The target is a DUF1508 domain-containing protein from Kitasatospora.

Target sequence: MGHSRFLIVSRPPRPDVAPGGTVWRLLGANNRHLGQSEETFRDVPSCRAAIEQLQQRLDQGRATIGAVDRGQLWRWRIELDGRTVACSARGYRRQRECQYNLARFLAGARSAEPGSNA

Starting nanobody, numbered sequentially along the chain: EVQLLESGGGEVQPGGSLRLSCAASGFTVSTYDMSWYRQAPGKQREWVSTILNSGITIYAESVKGRFTISRDNAKNTLYLQMSSLRAEDTAVYYCARGYKGSGGFTEEDIDVWGQGTLVTVKP

A model of the two together, with the target as the first chain:
């Protein structure tokens, strides 16, 4: 029985390169990356709260599927209240692949266990 | 008998608005994933938007911010509110029912089609 789960990943600051931060990913069967947070959170509790908001309000979501990289790739994103909260983990060569991945993300996000640290 | 009947098409100037309706009979709209497709002259039919049975709405980027899919469960009717219309939106618009859980994103996922309603945006 395949299960989806949120994974919370914290990245320490790298001086002169990037500030640290916490993000989430939704993983499916065999740890496939279904999608991820758009924003970076300051800590694990705030990231976990964002996951809970996403799960509670998913039915109010508005998703968009579009071509990127000069039409070579397709990506999706999900908005709540006009803010992008989730996006595809990668670009897909075909629109159908992107659409399928979005459908799996939506199903998995609805049922997934709240996240754990990486 | 399962049927979908589109209405609301017509001619409109660029920048104008139209609301398309799709009256469903023989099933309950809110229990299915419902989609709009369109076919411009000489082109393949393309997906425009889906409302999942859950209520989540999904849009092609080309129509995001201009089109809104919705449904009225009391009237068992699907809608497409179109605004800021452009010449490239000229097409026959089709209401479509997807197999339960399919998302209705590709024609292979569609088990019921409407007959279509023509939208013409003048050049």
């Amino acid at each position: 029985m395949g299960h989806s789960r949120f994974l919370i990943v914290s990245r320490p600051p790298r001086p002169d390169v990037a500030p640290g931060g916490t993000v989430w990913r939704l993983l499916g069967a065999n740890n496939r990356h279904l999608g991820q947070s758009e924003e970076t959170f300051r800590d694990v509790p705030s990231c976990r709260a964002a996951i809970e908001q996403l799960q509670q309000r998913l039915d109010q979501g508005r998703a968009t599927i579009g071509a990127v990289d000069r039409g070579q790739l397709w990506r999706w994103r999900i908005e709540l209240d006009g803010r992008t909260v989730a996006c595809s983990a990668r670009g897909y060569r075909r629109q159908r692949e992107c659409q399928y991945n979005l459908a799996r993300f939506l199903a998995g996000a609805r049922s997934a266990e709240p996240g754990s640290n990486a | 008998e399962v049927q979908l009947l589109e209405s609301g098409g017509g001619e409109v100037q660029p920048g104008g608005s139209l609301r398309l309706s799709c009256a469903a009979s023989g099933f309950t709209v809110s229990t299915y994933d419902m989609s709009w497709y369109r076919q411009a002259p000489g082109k393949q039919r393309e997906w425009v938007s889906t409302i999942l049975n859950s209520g989540i709405t999904i849009y092609a980027e080309s129509v995001k911010g201009r089109f809104t899919i919705s449904r009225d469960n009391a009237k068992n009717t699907l809608y497409l509110q179109m605004s800021s219309l452009r010449a490239e939106d000229t097409a026959v618009y089709y209401c479509a029912r997807g197999y339960k859980g399919s998302g209705g994103f590709t024609e292979e996922d569609i088990d019921v089609w409407g007959q279509g309603t023509l939208v013409t945006v003048k050049p």

All structures and outcomes here are computed predictions, and none has been confirmed by experiment.

## Round 1: Thr106

In the binder's CDR3 loop, Thr106 rests against target Arg96 and hydrogen-bonds to it. Say we change threonine 106 to tyrosine: gain, loss, or no real change in predicted binding?

A large loss. The variant has no reliable modelled placement on the target, which may mean that a bulky ring fits poorly beside Arg96.

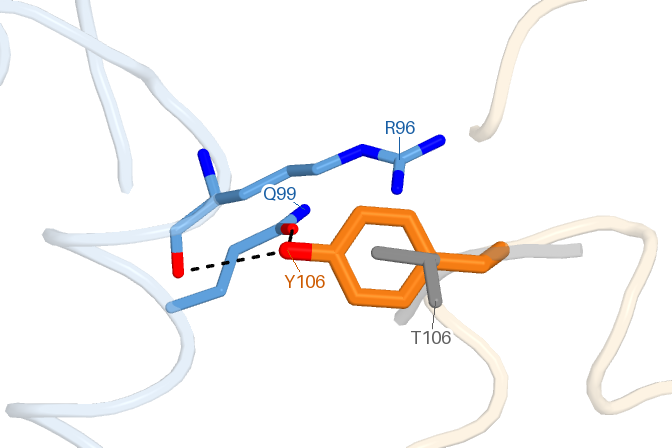
Threonine 106 to tyrosine, with the old side chain in gray, the new one in orange, and target Arg96 and Gln99 in blue. Each close-up shows one of several predicted models, with close polar atoms joined by dashes; some don't hold up in repeat predictions, and the text doesn't count them.

## Round 2: Ile56

Binder Ile56, in CDR2, lies against target Leu58, Asp59 and Leu106. Does changing isoleucine 56 to aspartate improve predicted binding, or is it a liability?

It is a serious liability, leaving no dependable pose. A negative charge is probably unwelcome between two leucines and next to another aspartate.

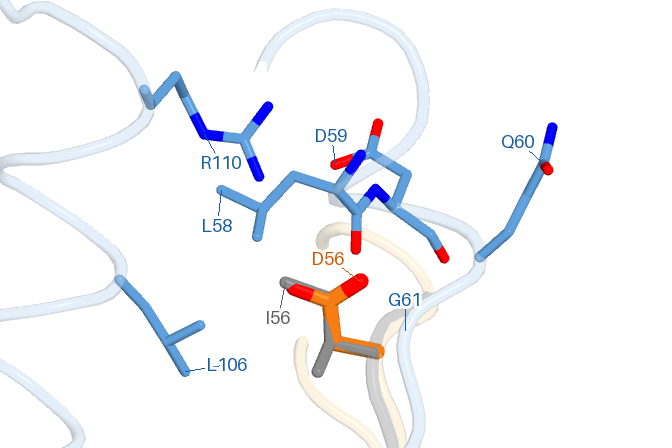
Isoleucine 56 to aspartate, overlaid on the parent's pose near target Leu58, Asp59 and Leu106.

## Round 3: Thr106

Does changing the binder's threonine 106 to tryptophan, replacing its hydrogen-bonding partner for target Arg96, tend to improve or spoil predicted binding?

It spoils it badly. The binder's placement becomes uncertain, so contacts offer no explanation, though bulk is again a plausible cause.

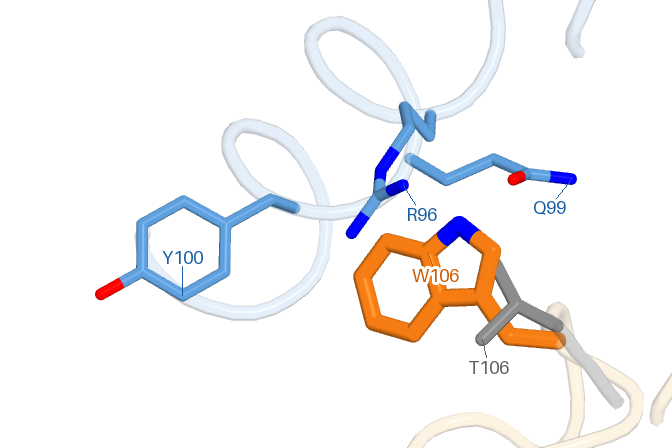
Threonine 106 to tryptophan, with target Arg96, Gln99 and Tyr100.

## Round 4: Thr106

Binder Thr106 touches a positively charged target residue, Arg96. Is predicted binding enhanced by changing threonine 106 to glutamate?

No, it is greatly diminished, and no trustworthy pose emerges. An opposite charge apparently cannot make up for losing threonine's compact shape.

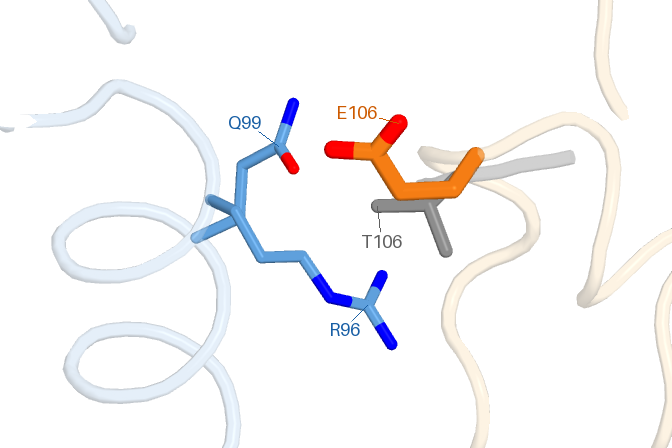
Threonine 106 to glutamate, with target Arg96 and Gln99.

## Round 5: Ile56

Binder Ile56 meets Leu58, Asp59 and Leu106 on the target's helices. Does predicted binding get worse or better on changing isoleucine 56 to leucine?

Better, and this variant becomes the parent sequence. Leu56 keeps both target leucines as neighbours, while the Asp59 contact drops away. Moving the branch point farther from the backbone probably fits this hydrophobic patch more comfortably.

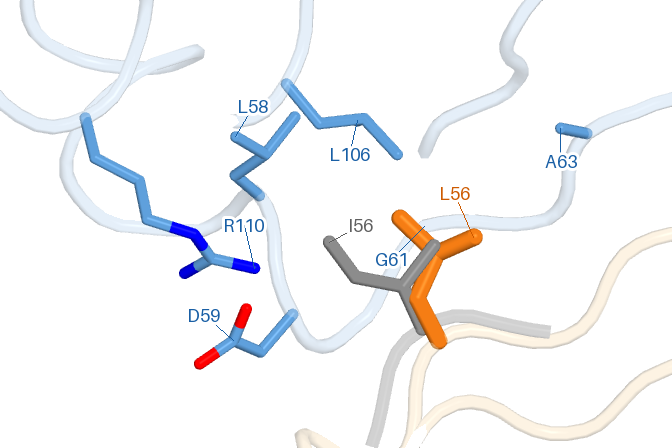
Isoleucine 56 to leucine, with target Leu58, Asp59 and Leu106.

## Round 6: Leu56

Binder Leu56 now sits against target Leu58 and Leu106. Say we change leucine 56 to valine: gain, loss, or no real change in predicted binding?

A large loss. Val56 touches target Asp59 and Leu106 but no longer Leu58, suggesting that it is too short to span the patch.

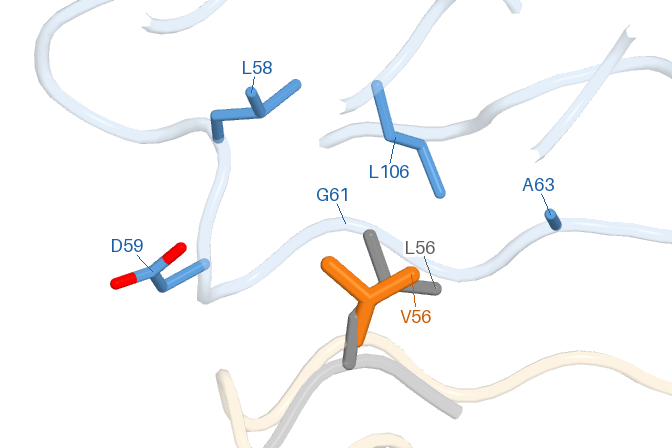
Leucine 56 to valine, with target Leu58, Asp59 and Leu106.

## Round 7: Tyr59

In CDR2, binder Tyr59 leans on target Arg62, while its backbone hydrogen-bonds to that of Ala63 and Ile65 in the same target strand. Does changing tyrosine 59 to histidine improve predicted binding, or is it a liability?

It is a major liability. His59 keeps the backbone bonds but loses the Arg62 contact, so the larger ring's packing against arginine seems to matter.

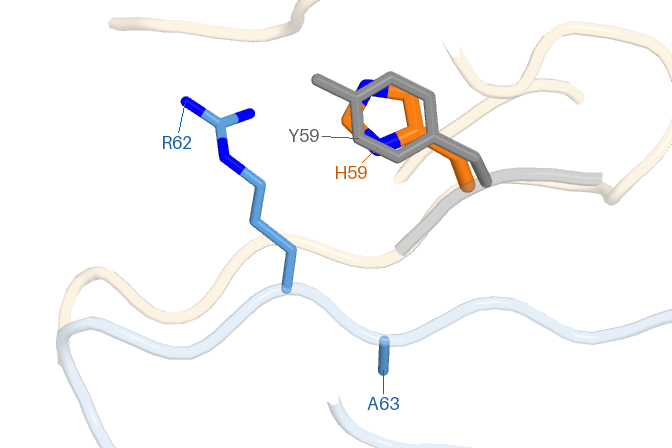
Tyrosine 59 to histidine, with target Arg62 and Ala63.

## Round 8: Thr106

In the current parent sequence, Thr106 simply rests against target Arg96. Does changing threonine 106 to histidine tend to improve or spoil predicted binding?

It tends to spoil it. His106 still touches Arg96 and adds packing and a hydrogen bond with target Gln99, while binder Ser54 gains a hydrogen bond to target Asp59. These additions do not explain the loss, though it fits a preference for a small residue here.

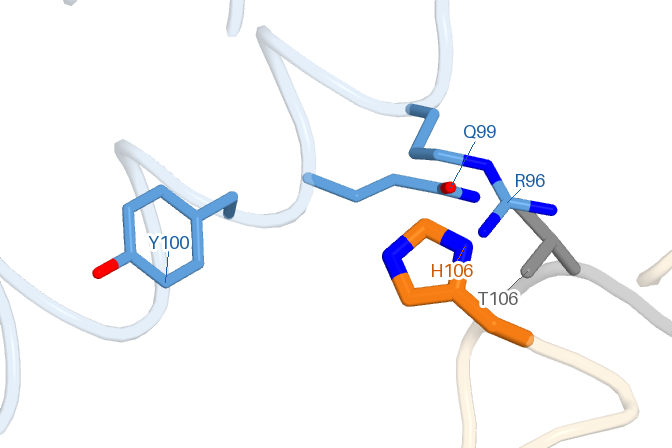
Threonine 106 to histidine, with target Arg96, Gln99 and Tyr100.

## Round 9: Phe105

Binder Phe105, in CDR3, contacts target Ile65 and Gln99 and makes a backbone hydrogen bond to the latter. Is predicted binding enhanced by changing phenylalanine 105 to tryptophan?

No, it is essentially unaltered, so phenylalanine stays. Trp105 keeps those interactions and also reaches target Leu102 and Ala103, and binder Ser54 hydrogen-bonds to target Asp59. The site seems to have room for a larger ring without rewarding it.

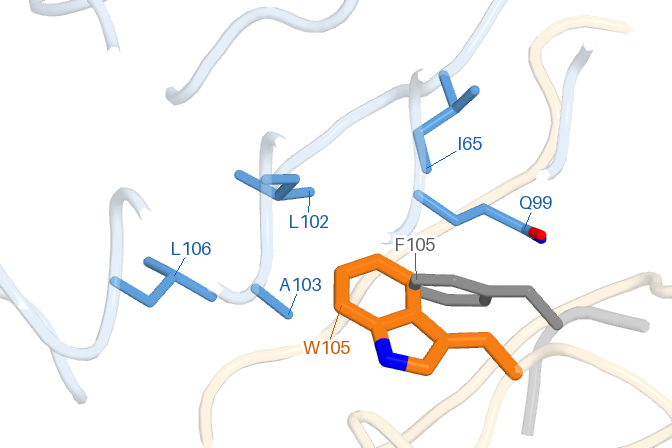
Phenylalanine 105 to tryptophan, with target Ile65, Gln99, Leu102 and Ala103.

## Round 10: Val29

Binder Val29, in CDR1, has no consistent contact with the target. Does predicted binding get worse or better on changing valine 29 to phenylalanine?

Better, and the substitution joins the parent sequence. Phe29 also stays off the target, but binder Trp47 and Thr106 now touch target Gln99, and binder Ser54 hydrogen-bonds to target Asp59. The ring may fill space within the nanobody and help position its binding loops.

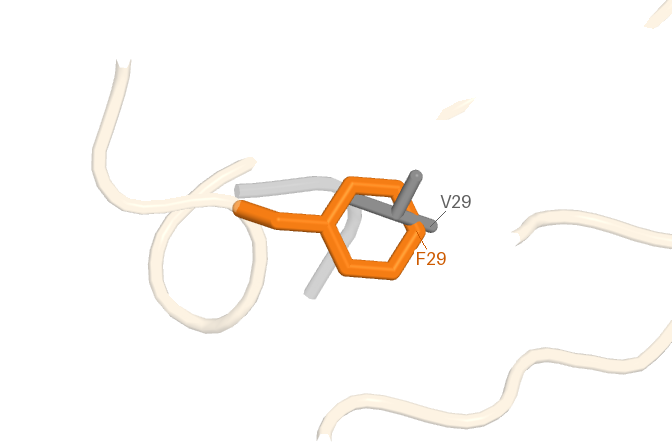
Valine 29 to phenylalanine, with no target residue close enough to draw.

## Round 11: Gly98

Binder Gly98, at the start of CDR3, makes no lasting target contact. Say we change glycine 98 to isoleucine: gain, loss, or no real change in predicted binding?

A gain, and it is carried forward. Ile98 makes no lasting contact either, so the reason is unclear. Replacing a flexible glycine may steady the loop.

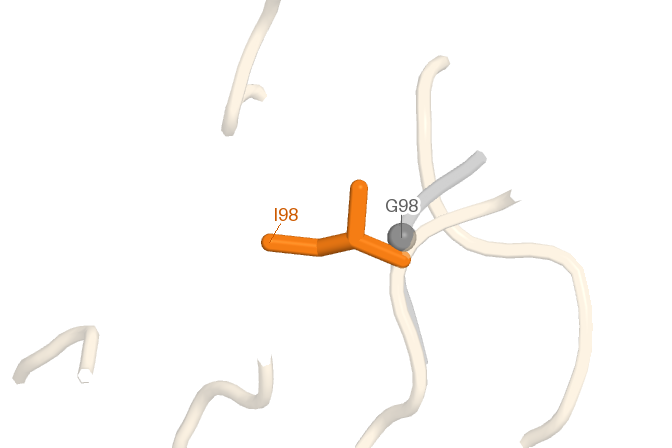
Glycine 98 to isoleucine, with no target residue near enough to show.

## Round 12: Phe105

Binder Phe105 now nestles among target Ile65, Gln99, Leu102 and Ala103, retaining its backbone hydrogen bond to Gln99. Does changing phenylalanine 105 to asparagine improve predicted binding, or is it a liability?

It is a liability. Asn105 only grazes Gln99 and Ala103. A small polar side chain probably cannot cover this largely hydrophobic surface as phenylalanine and tryptophan do.

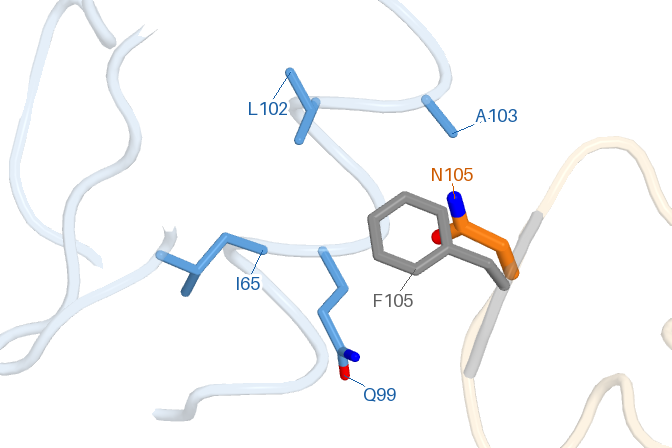
Phenylalanine 105 to asparagine, with target Ile65, Gln99, Leu102 and Ala103.

## Round 13: Leu56

Binder Leu56 now touches target Leu58, Asp59 and Leu106, and shares a backbone hydrogen bond with Asp59. Does changing leucine 56 to phenylalanine tend to improve or spoil predicted binding?

It seems to do neither, and leucine stays. Phe56 keeps both leucine contacts and reaches target Gly61, Arg62, Ala63 and Ile78. However, binder positions 54 and 56 let go of target Asp59, and binder Thr57 loses its backbone bond to target Gly61. The gains and losses may cancel.

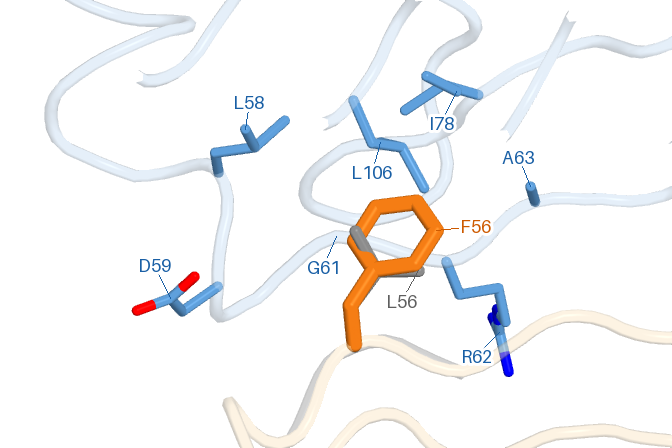
Leucine 56 to phenylalanine, with target Leu58, Asp59, Gly61, Ile78 and Leu106.

## Round 14: Gly55

Binder Gly55, in CDR2, only brushes target Asp59. Is predicted binding enhanced by changing glycine 55 to alanine?

No, it is essentially unaltered, and glycine is kept. Ala55 touches Asp59 just as lightly. The backbone bond between binder Leu56 and Asp59 disappears, which suggests that this bond is dispensable.

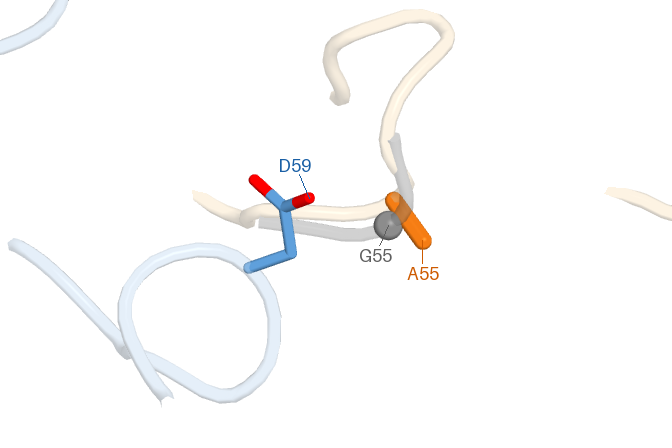
Glycine 55 to alanine, with target Asp59.

## Round 15: Ser54

Binder Ser54, in CDR2, lies against target Asp59 and hydrogen-bonds to both it and target Arg110. Does predicted binding get worse or better on changing serine 54 to methionine?

Most likely neither, so serine remains. Met54 gives up the hydrogen bonds and stretches along target Leu58, Asp59 and Arg110. The new packing may compensate for the lost polar interactions.

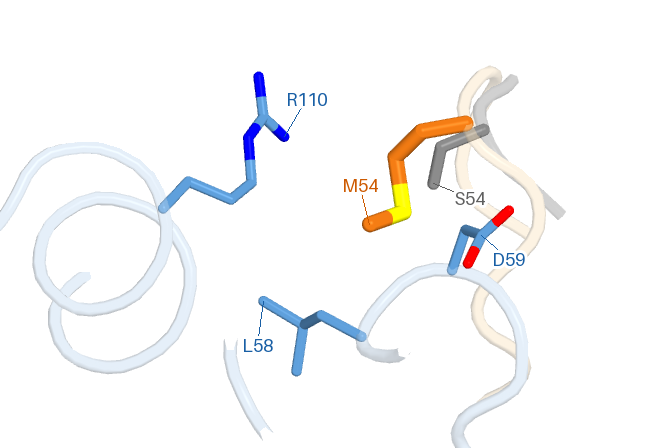
Serine 54 to methionine, with target Leu58, Asp59 and Arg110.

## Round 16: Glu108

Binder Glu108, in CDR3, forms a salt bridge with target Arg96 in the starting design but has no stable target contact in the parent sequence. Say we change glutamate 108 to proline: gain, loss, or no real change in predicted binding?

No real change, and glutamate stays. Pro108 merely skims target Tyr100, so this position probably contributes little in the current design.

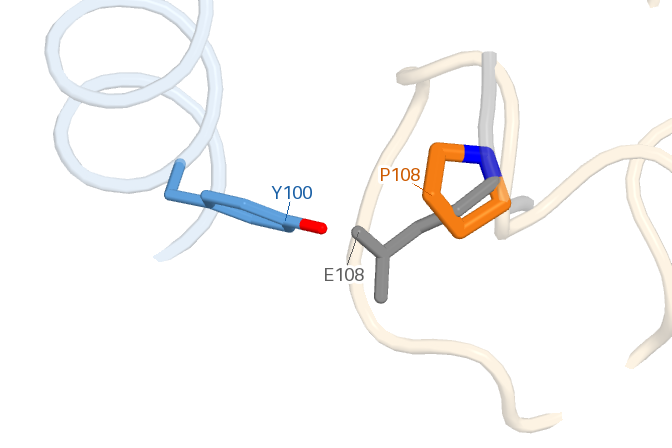
Glutamate 108 to proline, with target Tyr100.

## Round 17: Asn53

Binder Asn53 belongs to CDR2 but does not consistently touch the target. Does changing asparagine 53 to serine improve predicted binding, or is it a liability?

Neither; it is neutral and is not adopted. Ser53 likewise stays clear of the target, which probably explains why either small polar residue serves.

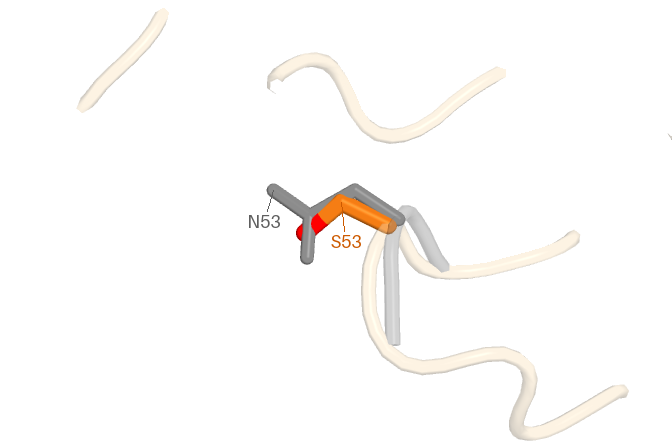
Asparagine 53 to serine, with no target residue close enough to draw.

## Round 18: Leu56

Binder Leu56 still contacts target Leu58, Asp59 and Leu106, with its backbone bonded to Asp59. Does changing leucine 56 to tryptophan tend to improve or spoil predicted binding?

It spoils it severely. Trp56 touches the same target residues as phenylalanine and adds a hydrogen bond to the backbone of target Leu58. Again, binder positions 54 and 56 lose target Asp59, and binder Thr57 loses its bond to target Gly61. Contacts alone do not explain the difference from phenylalanine, but the larger ring may crowd the site.

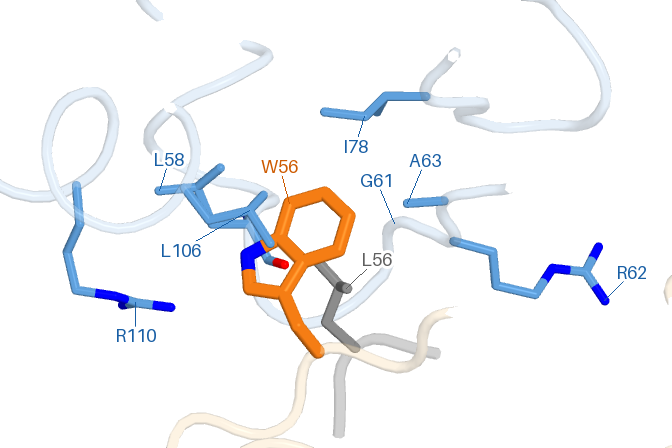
Leucine 56 to tryptophan, with target Leu58, Gly61, Ala63, Ile78 and Leu106.

## What the predictions favor

The best design carries isoleucine 56 to leucine, valine 29 to phenylalanine and glycine 98 to isoleucine. It ranks far above the starting nanobody, and its interface is predicted with confidence.

Its sequence: EVQLLESGGGEVQPGGSLRLSCAASGFTFSTYDMSWYRQAPGKQREWVSTILNSGLTIYAESVKGRFTISRDNAKNTLYLQMSSLRAEDTAVYYCARIYKGSGGFTEEDIDVWGQGTLVTVKP

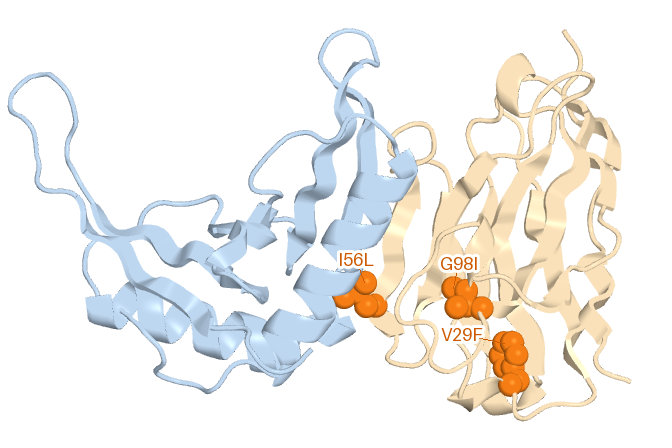
The final complex, with the target in pale blue, the binder in pale orange, and side chains that differ from the start as orange spheres.

The predictions favor a binder that pairs its backbone with the target's strand. Binder Thr57, Tyr59 and Glu61 hydrogen-bond along target Gly61, Ala63 and Ile65, supported by packing from binder Trp47 and Ile58. Binder Glu61 and Lys64 also form salt bridges with target Arg77 and Glu79, respectively. Of these binder positions only 59 is varied, and tyrosine, lying against target Arg62, is strongly preferred to histidine.

Against the target's helices, binder position 56 does best with leucine or phenylalanine, covering target Leu58 and Leu106. Binder position 105 favors a large aromatic residue, and 106 favors compact threonine beside target Arg96. Away from the interface, binder Phe29 and Ile98 help, probably by supporting the loops. Binder positions 53, 54, 55 and 108 each tolerate the one alternative tried.

The predictions argue against aspartate, valine or tryptophan at binder position 56, asparagine at 105, and rings or glutamate at 106. They also caution against judging a substitution by its new contacts, since several variants touch more of the target and fare no better, or worse.